Engineer: The target is a Streptomyces envelope stress response protein of the Asp23/Gls24 family, possibly just one domain, and the binder is a nanobody.

Target: MRGLVGELADVAAGVPGVARLTAVLGSRPVRVEDHDDPPGRHIEVHLAVGPGHHPLQVARAVREAVAEAATTDTPRPVTVAVLITETAARRRTSPVTVMSAPQ

Starting nanobody: QVQLQESGGGLVQPGGSLRLSCAASGRASRPRIMSWFRQAPGKEREFVATAFWSGRFSFYADSVQGRFTVSRDNAKNTVYLQMNSLKPEDTAVYYCAILALGSSGPASWYWGQGTQVTVSS

Predicted structure:
């Protein structure tokens, strides 16, 4: 049975414009942290954006898709941070974080 | 297995409109992402539009933003692409694709066979 992290990774990698999920040193490409006091679920996704795609639009799409998938199996408020580690238009990239409010 | 059936393609004059449909049948557990892609002769397949199962967010390629609208009908398991203000450069085979999460295995992508859209005088 595929776990939540695996399902969220599949969803994130499936968003058009995502070239691949990326590992940042010491981190998996997708992490889920659940908290109970106060209740919350925080998800981080690290990815590279492919050529011909708008990085911030891709990040918003990933945030939405992952939040939707992560919300359907918990009553916890969900937040998603998307880090873009590389874009095709740049030879060197810095991570870009896109945060969302709970839905 | 999920089967996807596209329809609604055809020949239309520049400035015209078409509505593509993509009906899903079979056993798809937990569909999440539905996307439209297109491929013109001699070109690579390119992204057109995405709708999420929630209906809360849609996402478009720059070349179609403002002219195309994606939507879906959960009751019919159908995704639509409304294409307005069509241009000759929109001529392509349009493909529907759906990502569905498996209940006991990895998520799966399902693709339709495509429908031809031709925009010409």
């Amino acid at each position: 049975m595929r776990g939540l992290v695996g399902e969220l990774a599949d969803v994130a990698a499936g968003v058009p414009g995502v070239a691949r999920l990326t590992a940042v040193l010491g981190s998996r490409p997708v992490r889920v942290e659940d908290h109970d006091d106060p209740p919350g679920r925080h998800i981080e996704v690290h990815l590279a954006v492919g050529p011909g795609h708008h990085p911030l639009q891709v990040a918003r799409a990933v945030r939405e898709a992952v939040a939707e998938a992560a919300t359907t199996d918990t009553p916890r408020p969900v937040t998603v941070a998307v880090l873009i580690t590389e874009t095709a238009a740049r030879r060197r990239t810095s991570p870009v974080t896109v945060m969302s409010a709970p839905q | 297995q999920v089967q996807l059936q596209e329809s609604g393609g055809g020949l239309v004059q520049p400035g015209g409109s078409l509505r593509l449909s993509c009906a899903a049948s079979g056993r798809a557990s937990r569909p999440r992402i539905m996307s439209w892609f297109r491929q013109a002769p001699g070109k690579e397949r390119e992204f057109v539009a995405t709708a999420f199962w929630s209906g809360r967010f849609s996402f478009y390629a720059d070349s179609v933003q403002g002219r195309f609208t994606v939507s879906r009908d959960n009751a019919k398991n159908t995704v639509y692409l409304q294409m307005n203000s069509l241009k000759p450069e929109d001529t392509a085979v349009y493909y529907c694709a759906i990502l569905a999460l498996g209940s006991s295995g990895p998520a799966s992508w399902y693709w339709g066979q495509g429908t031809q859209v031709t925009v010409s005088s």

What is the site like?

Analyst: It spans two helical stretches and a loop. The target's Val11, Gly14, Val15, Pro16, Ala61 and Ala65 offer nonpolar surface, alongside acidic Glu7, Asp10, Glu64 and Glu68. Numbering is sequential along each chain, not by an antibody scheme. All structures and binding effects here are computed, not measured.

Engineer: Would dropping A107I mean missing a better binder?

Analyst: No, predicted binding falls sharply, so the start remains the parent, our best design so far. Ala107 in CDR3 rests against target Asp10 and hydrogen-bonds to it through its backbone. Isoleucine yields no reliable pose, perhaps because its branched side chain fits poorly in this parent.

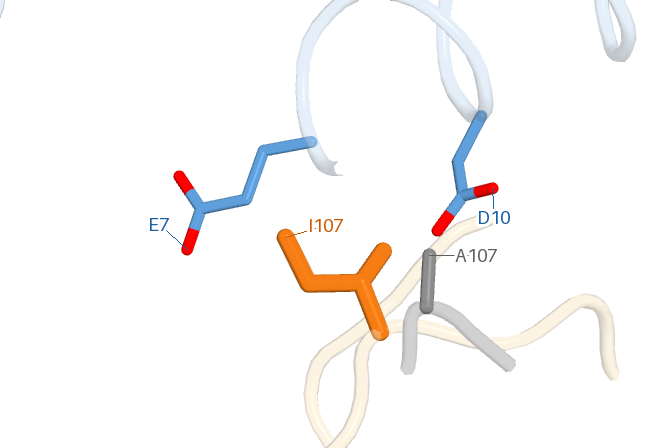
A107I on the parent's pose near target Glu7 and Asp10, with the old side chain gray, the new orange and target residues blue. In every panel, a dashed line is a polar contact in that particular model; a bond that most other predictions lack is treated as absent in the text.

Engineer: Should R32Y+W53E bind worse than the parent?

Analyst: No, it is predicted to bind about the same, so the parent stays. In CDR1, Tyr32 keeps arginine's contact with target Val11, reaches Ala69 and hydrogen-bonds to Glu7. In CDR2, Trp53 only grazes target Glu68, whereas Glu53 makes a backbone hydrogen bond to it but brings like charges together. Binder Ser54 and Tyr60 lose contacts, so gains and losses may cancel.

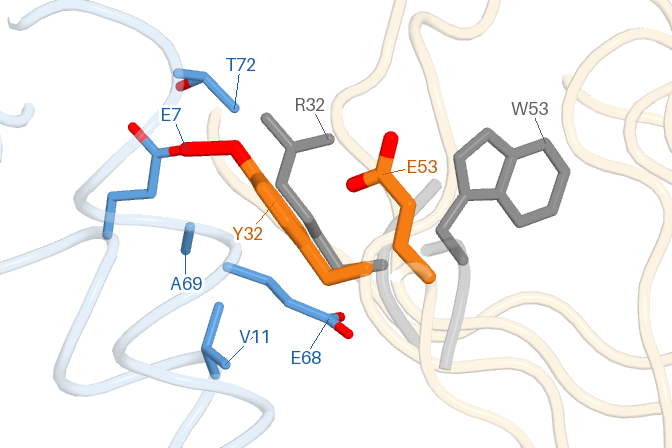
R32Y+W53E with target Glu7, Val11, Glu68 and Ala69.

Engineer: Should R32Y+I33L go into affinity maturation?

Analyst: Yes, it boosts predicted binding and becomes the parent. Tyr32 again hydrogen-bonds to target Glu7 and lies against Val11 and Ala69, suiting a ring with a polar tip. Leu33 keeps target Val15 but gives up Val11. In CDR3, Leu99 gains contact with target Gly14, while Trp109 bonds to that glycine's backbone and reaches Pro16. A few contacts elsewhere lapse, and neither substitution can take sole credit.

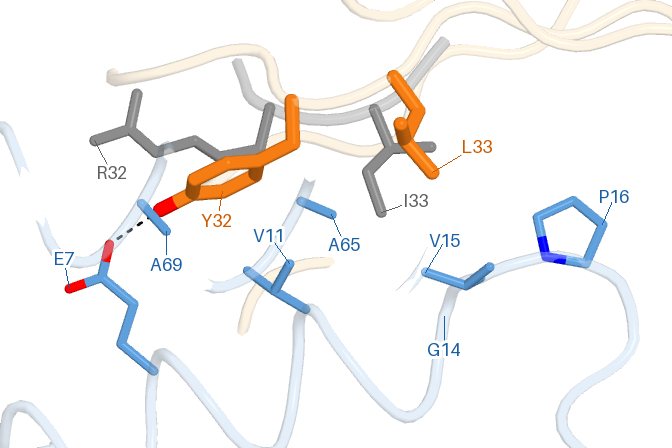
R32Y+I33L with target Glu7, Val11, Val15 and Ala69.

Engineer: Does W53E improve on this parent?

Analyst: Yes, modelled binding improves, and it is carried forward. Trp53 has no stable contact here, while Glu53 makes a backbone hydrogen bond to target Glu68, and binder Phe57 regains target Glu64. These gains may outweigh the repulsion between Glu53 and Glu68.

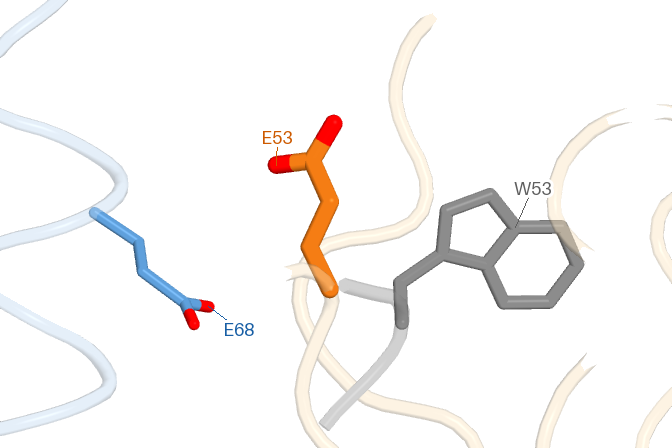
W53E with target Glu68.

Engineer: Does F57W+L101R+P106V disrupt association?

Analyst: Yes, severely in the prediction, so the parent stays. Phe57 in CDR2 lies against target Arg60, Ala61 and Glu64, while Leu101 and Pro106 in CDR3 make little or no contact. The design has no dependable pose, and by itself cannot show which substitution is responsible.

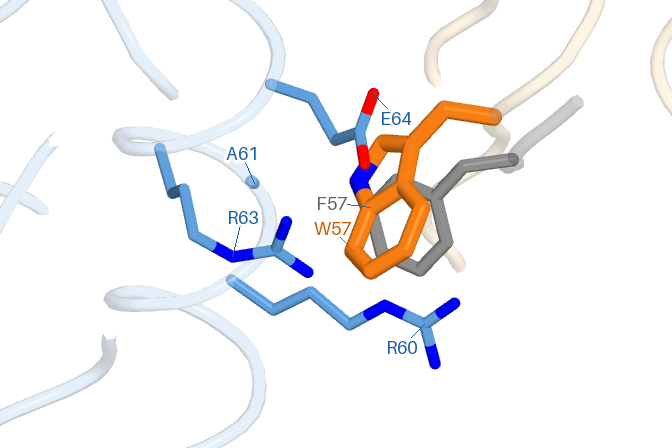
F57W on the parent's pose near target Arg60, Ala61 and Glu64.

Engineer: True or false: F57W+A107I would outperform the parent.

Analyst: False, it is expected to do far worse and is set aside. It enlarges side chains facing both helices, at target Ala61 and Asp10, and no clear binding mode emerges.

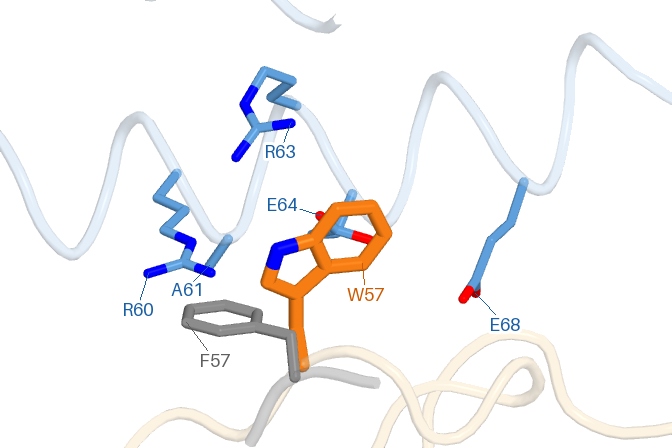
F57W on the parent's pose near target Ala61, Glu64 and Glu68.

Engineer: Would dropping F57W alone mean missing a better binder?

Analyst: No, drop it; predicted binding declines steeply, with no trustworthy pose. This substitution is therefore enough to do the damage. Phenylalanine fits against the helix at target Ala61, where the larger indole may lack room.

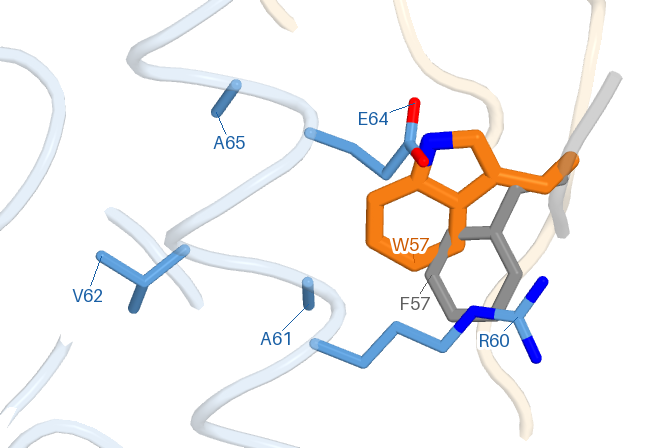
F57W on the parent's pose near target Arg60, Ala61 and Ala65.

Engineer: Should F57W+S58N bind worse than the parent?

Analyst: Yes, far worse by prediction, so it is not kept. Binder Ser58 has no lasting target contact, and asparagine there does not restore a reliable pose alongside Trp57.

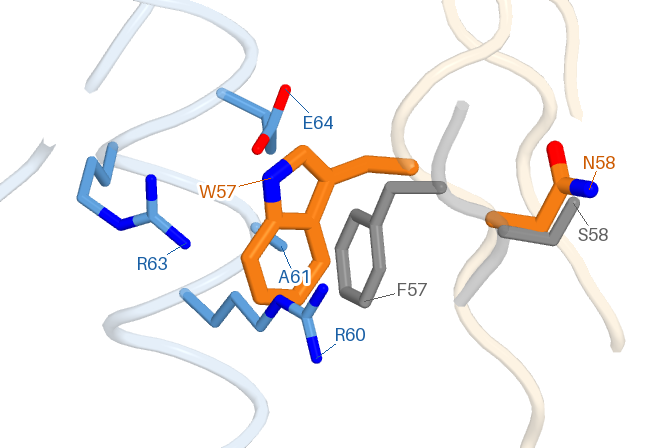
F57W+S58N on the parent's pose near target Arg60, Ala61 and Glu64.

Engineer: Should R56K go into affinity maturation?

Analyst: It is optional; computed binding seems unaffected, and the parent stays. Arg56 in CDR2 forms a salt bridge with target Glu64 in the starting design, but in this parent neither it nor lysine holds a steady contact.

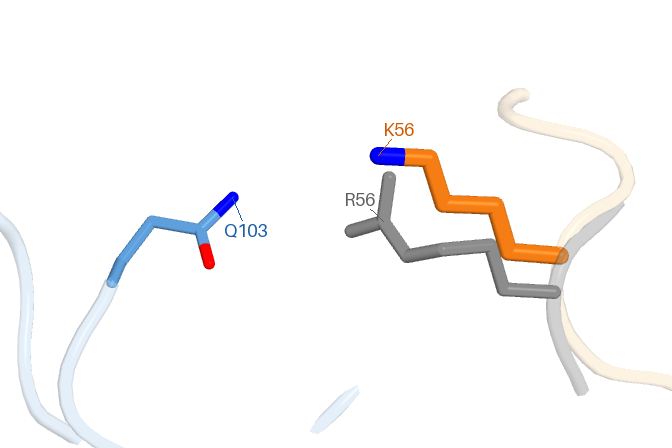
R56K with target Gln103.

Engineer: Does A107I improve binding in the current parent?

Analyst: No, predicted binding is on a par, so alanine stays. Ile107 gives up the backbone hydrogen bond to target Asp10 but rests against both Asp10 and Glu7, plausibly an even trade. Its heavy predicted cost in the starting design shows how much the surrounding sequence matters.

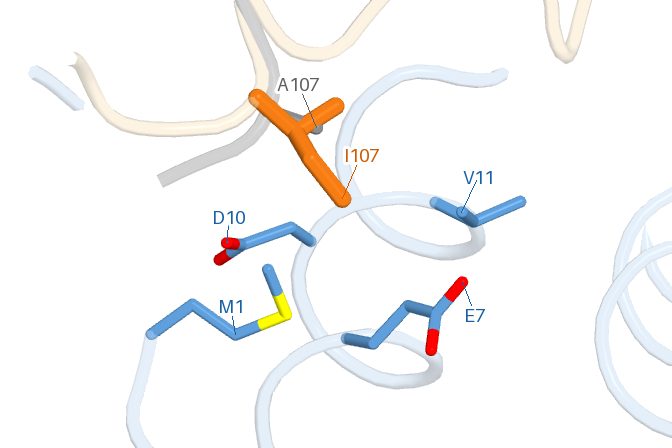
A107I with target Glu7, Asp10 and Val11.

Engineer: Does F57W+P106V disrupt association?

Analyst: Yes, modelled association suffers badly, and the design is dropped. Binder Pro106 only brushes target Arg2 and Asp10. With no credible pose, valine's effect is unclear, and F57W alone could explain the decline.

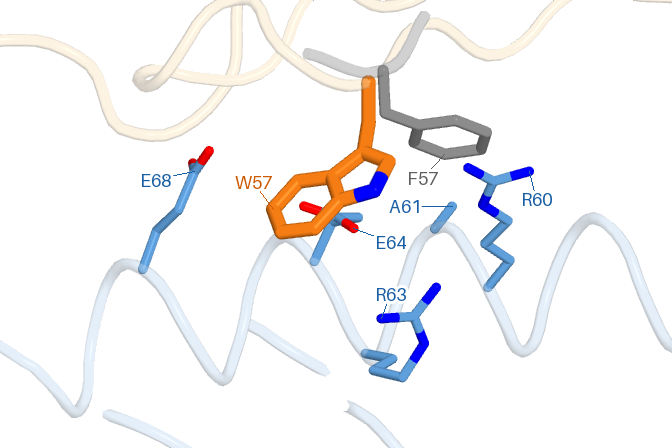
F57W on the parent's pose near target Arg60, Ala61 and Glu64.

Engineer: True or false: L99Y would outperform the parent.

Analyst: False, it is predicted to fall far short, so leucine stays. Leu99 nestles against target Val11 and Gly14. Glycine lets a neighbor approach the helix closely, and a long, rigid tyrosine may not fit there, though no firm pose confirms this.

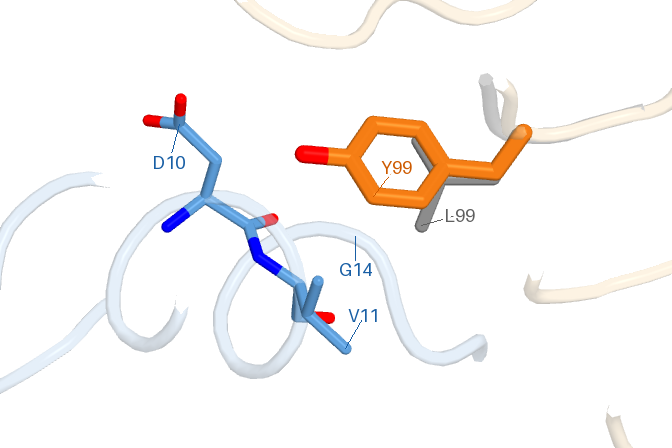
L99Y on the parent's pose near target Asp10, Val11 and Gly14.

Engineer: Would leaving out F52Y+L99H mean missing a better binder?

Analyst: No, leave it out; expected binding is much weaker. Phe52 in CDR2 covers target Ala61, Glu64, Ala65 and Glu68, while Leu99 meets the other helix. Both substitutions add polar groups that may be costly to bury, but the pose is uncertain and their effects cannot be separated.

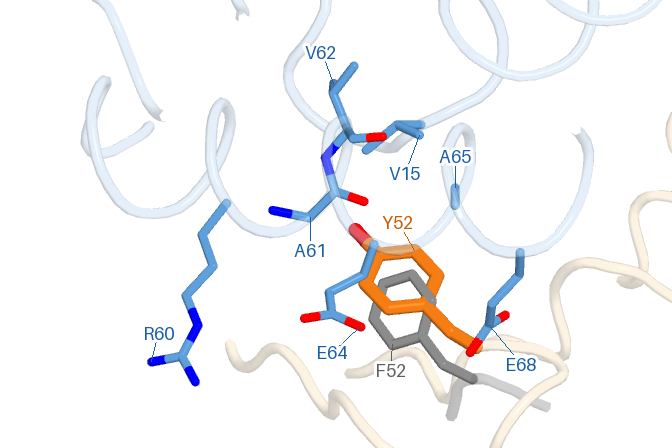
F52Y on the parent's pose near target Ala61, Glu64 and Ala65.

Engineer: Should T50M+F52K+W109L bind worse than the parent?

Analyst: Yes, much worse in the prediction, and it is discarded. Binder Thr50 only skims target Pro16, but Phe52 covers the helix around target Ala65, and Trp109 holds target Gly14 and Pro16. Putting a charge on nonpolar surface and removing the hydrogen-bonding indole could each explain why no convincing pose appears.

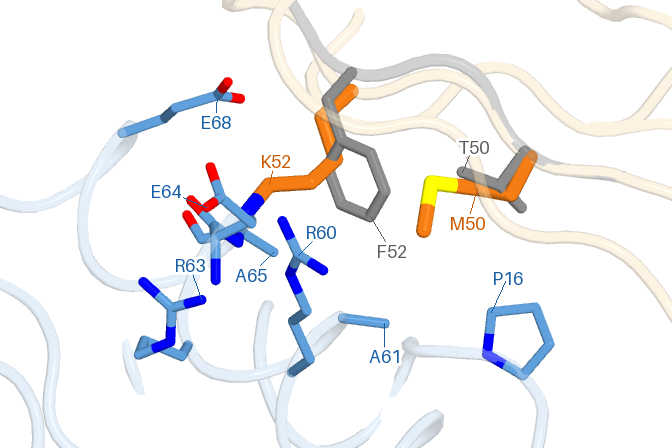
T50M+F52K on the parent's pose near target Pro16, Ala61 and Ala65.

Engineer: Should L33F+S54L+F59L go into affinity maturation?

Analyst: No, it greatly undermines predicted binding. Phe33 adds target Val11, Gly14 and Ala65 to leucine's Val15 contact. However, Leu54 loses serine's side-chain hydrogen bond to target Glu68, and Leu59 keeps only target Gln57, where Phe59 also covers Pro16, Val58 and Ala61. Binder Tyr32, Phe52 and Leu99 lose contacts too, so extra packing in one spot may come at its neighbors' expense.

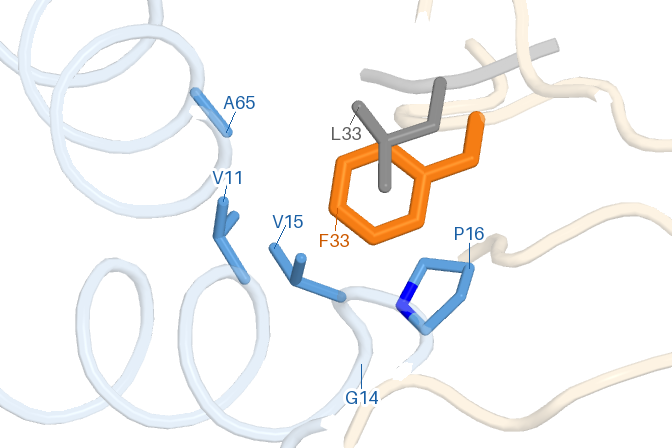
L33F with target Val11, Gly14, Val15 and Ala65.

Engineer: Does F59M+W109L improve on the parent?

Analyst: No, computed binding drops steeply, and the parent stays. Binder Phe59 and Trp109 both meet target Pro16, and aromatic faces pair well with proline. Losing both rings may be why the design finds no settled pose.

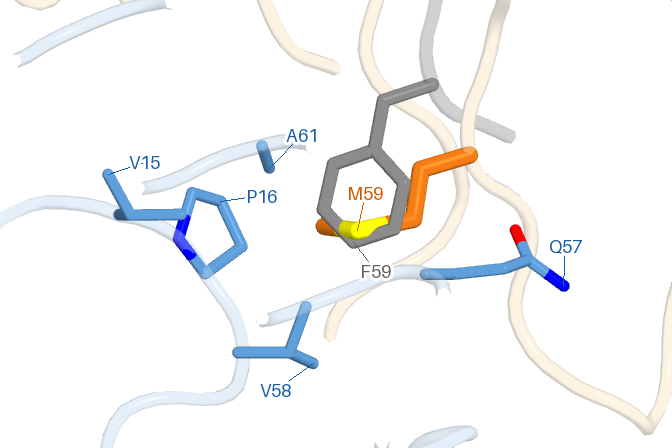
F59M with target Pro16, Gln57, Val58 and Ala61.

Engineer: Does E53Y+R56H disrupt association?

Analyst: No, predicted association is about unchanged, and the parent is retained. Tyr53 keeps the backbone hydrogen bond to target Glu68 without the like charge, His56 is as disengaged as arginine, and binder Leu99 loses target Gly14. The backbone bond may matter more than the charge at position 53.

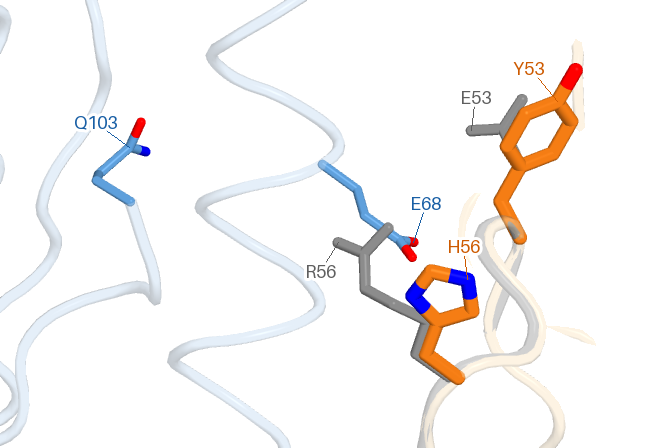
E53Y+R56H with target Glu68 and Gln103.

Engineer: True or false: P31I+L101R+A107I would outperform the parent.

Analyst: True, it is predicted to bind better and becomes the parent. Position 31 in CDR1 has no steady contact before or after. Arg101, replacing a disengaged leucine, just reaches target Glu7, and Ile107 again trades its bond to target Asp10 for wider packing. Since A107I alone ties, the others probably contribute, perhaps through charge attraction or loop shape, but the contacts do not settle it.

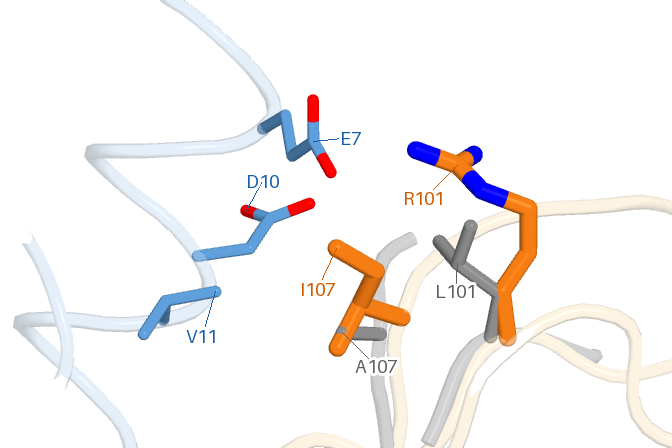
L101R+A107I with target Glu7, Asp10 and Val11.

Engineer: Which design is best overall?

Analyst: The one carrying P31I+R32Y+I33L+W53E+L101R+A107I, which has a confidently modelled interface and is predicted to bind far better than the start.

Final nanobody: QVQLQESGGGLVQPGGSLRLSCAASGRASRIYLMSWFRQAPGKEREFVATAFESGRFSFYADSVQGRFTVSRDNAKNTVYLQMNSLKPEDTAVYYCAILARGSSGPISWYWGQGTQVTVSS

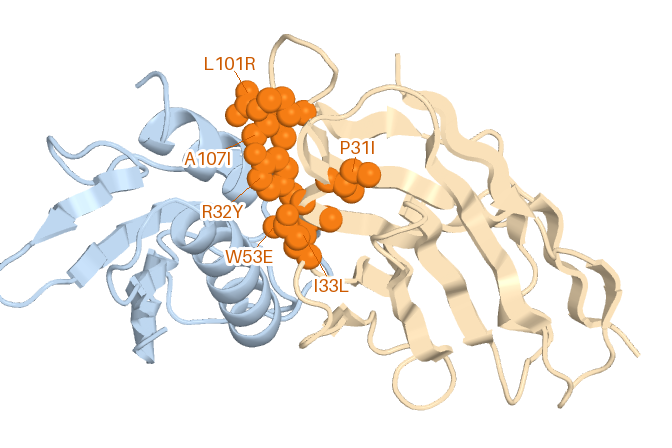
The final complex, with the target pale blue, the binder pale orange and side chains that differ from the start as orange spheres.

Engineer: What does this target want from a binder?

Analyst: The predictions favor closely fitted nonpolar side chains at the center: Phe52 and Phe57 along the helix bearing target Glu64, Phe59 against target Pro16, Trp109 at target Gly14, and Leu33 and Leu99 by target Val15 and Val11.

The acidic edges suit polar partners, with binder Arg30 and Tyr32 engaging target Glu7, and Ser54 and the backbone of position 53 bonding to target Glu68. Binder positions 53 and 56 tolerate some variety, while isoleucine at 107 depends on its surroundings.

The predictions disfavor tryptophan at 57 and tyrosine at 99, as well as combinations that make 52 more polar or remove the rings at 59 or 109.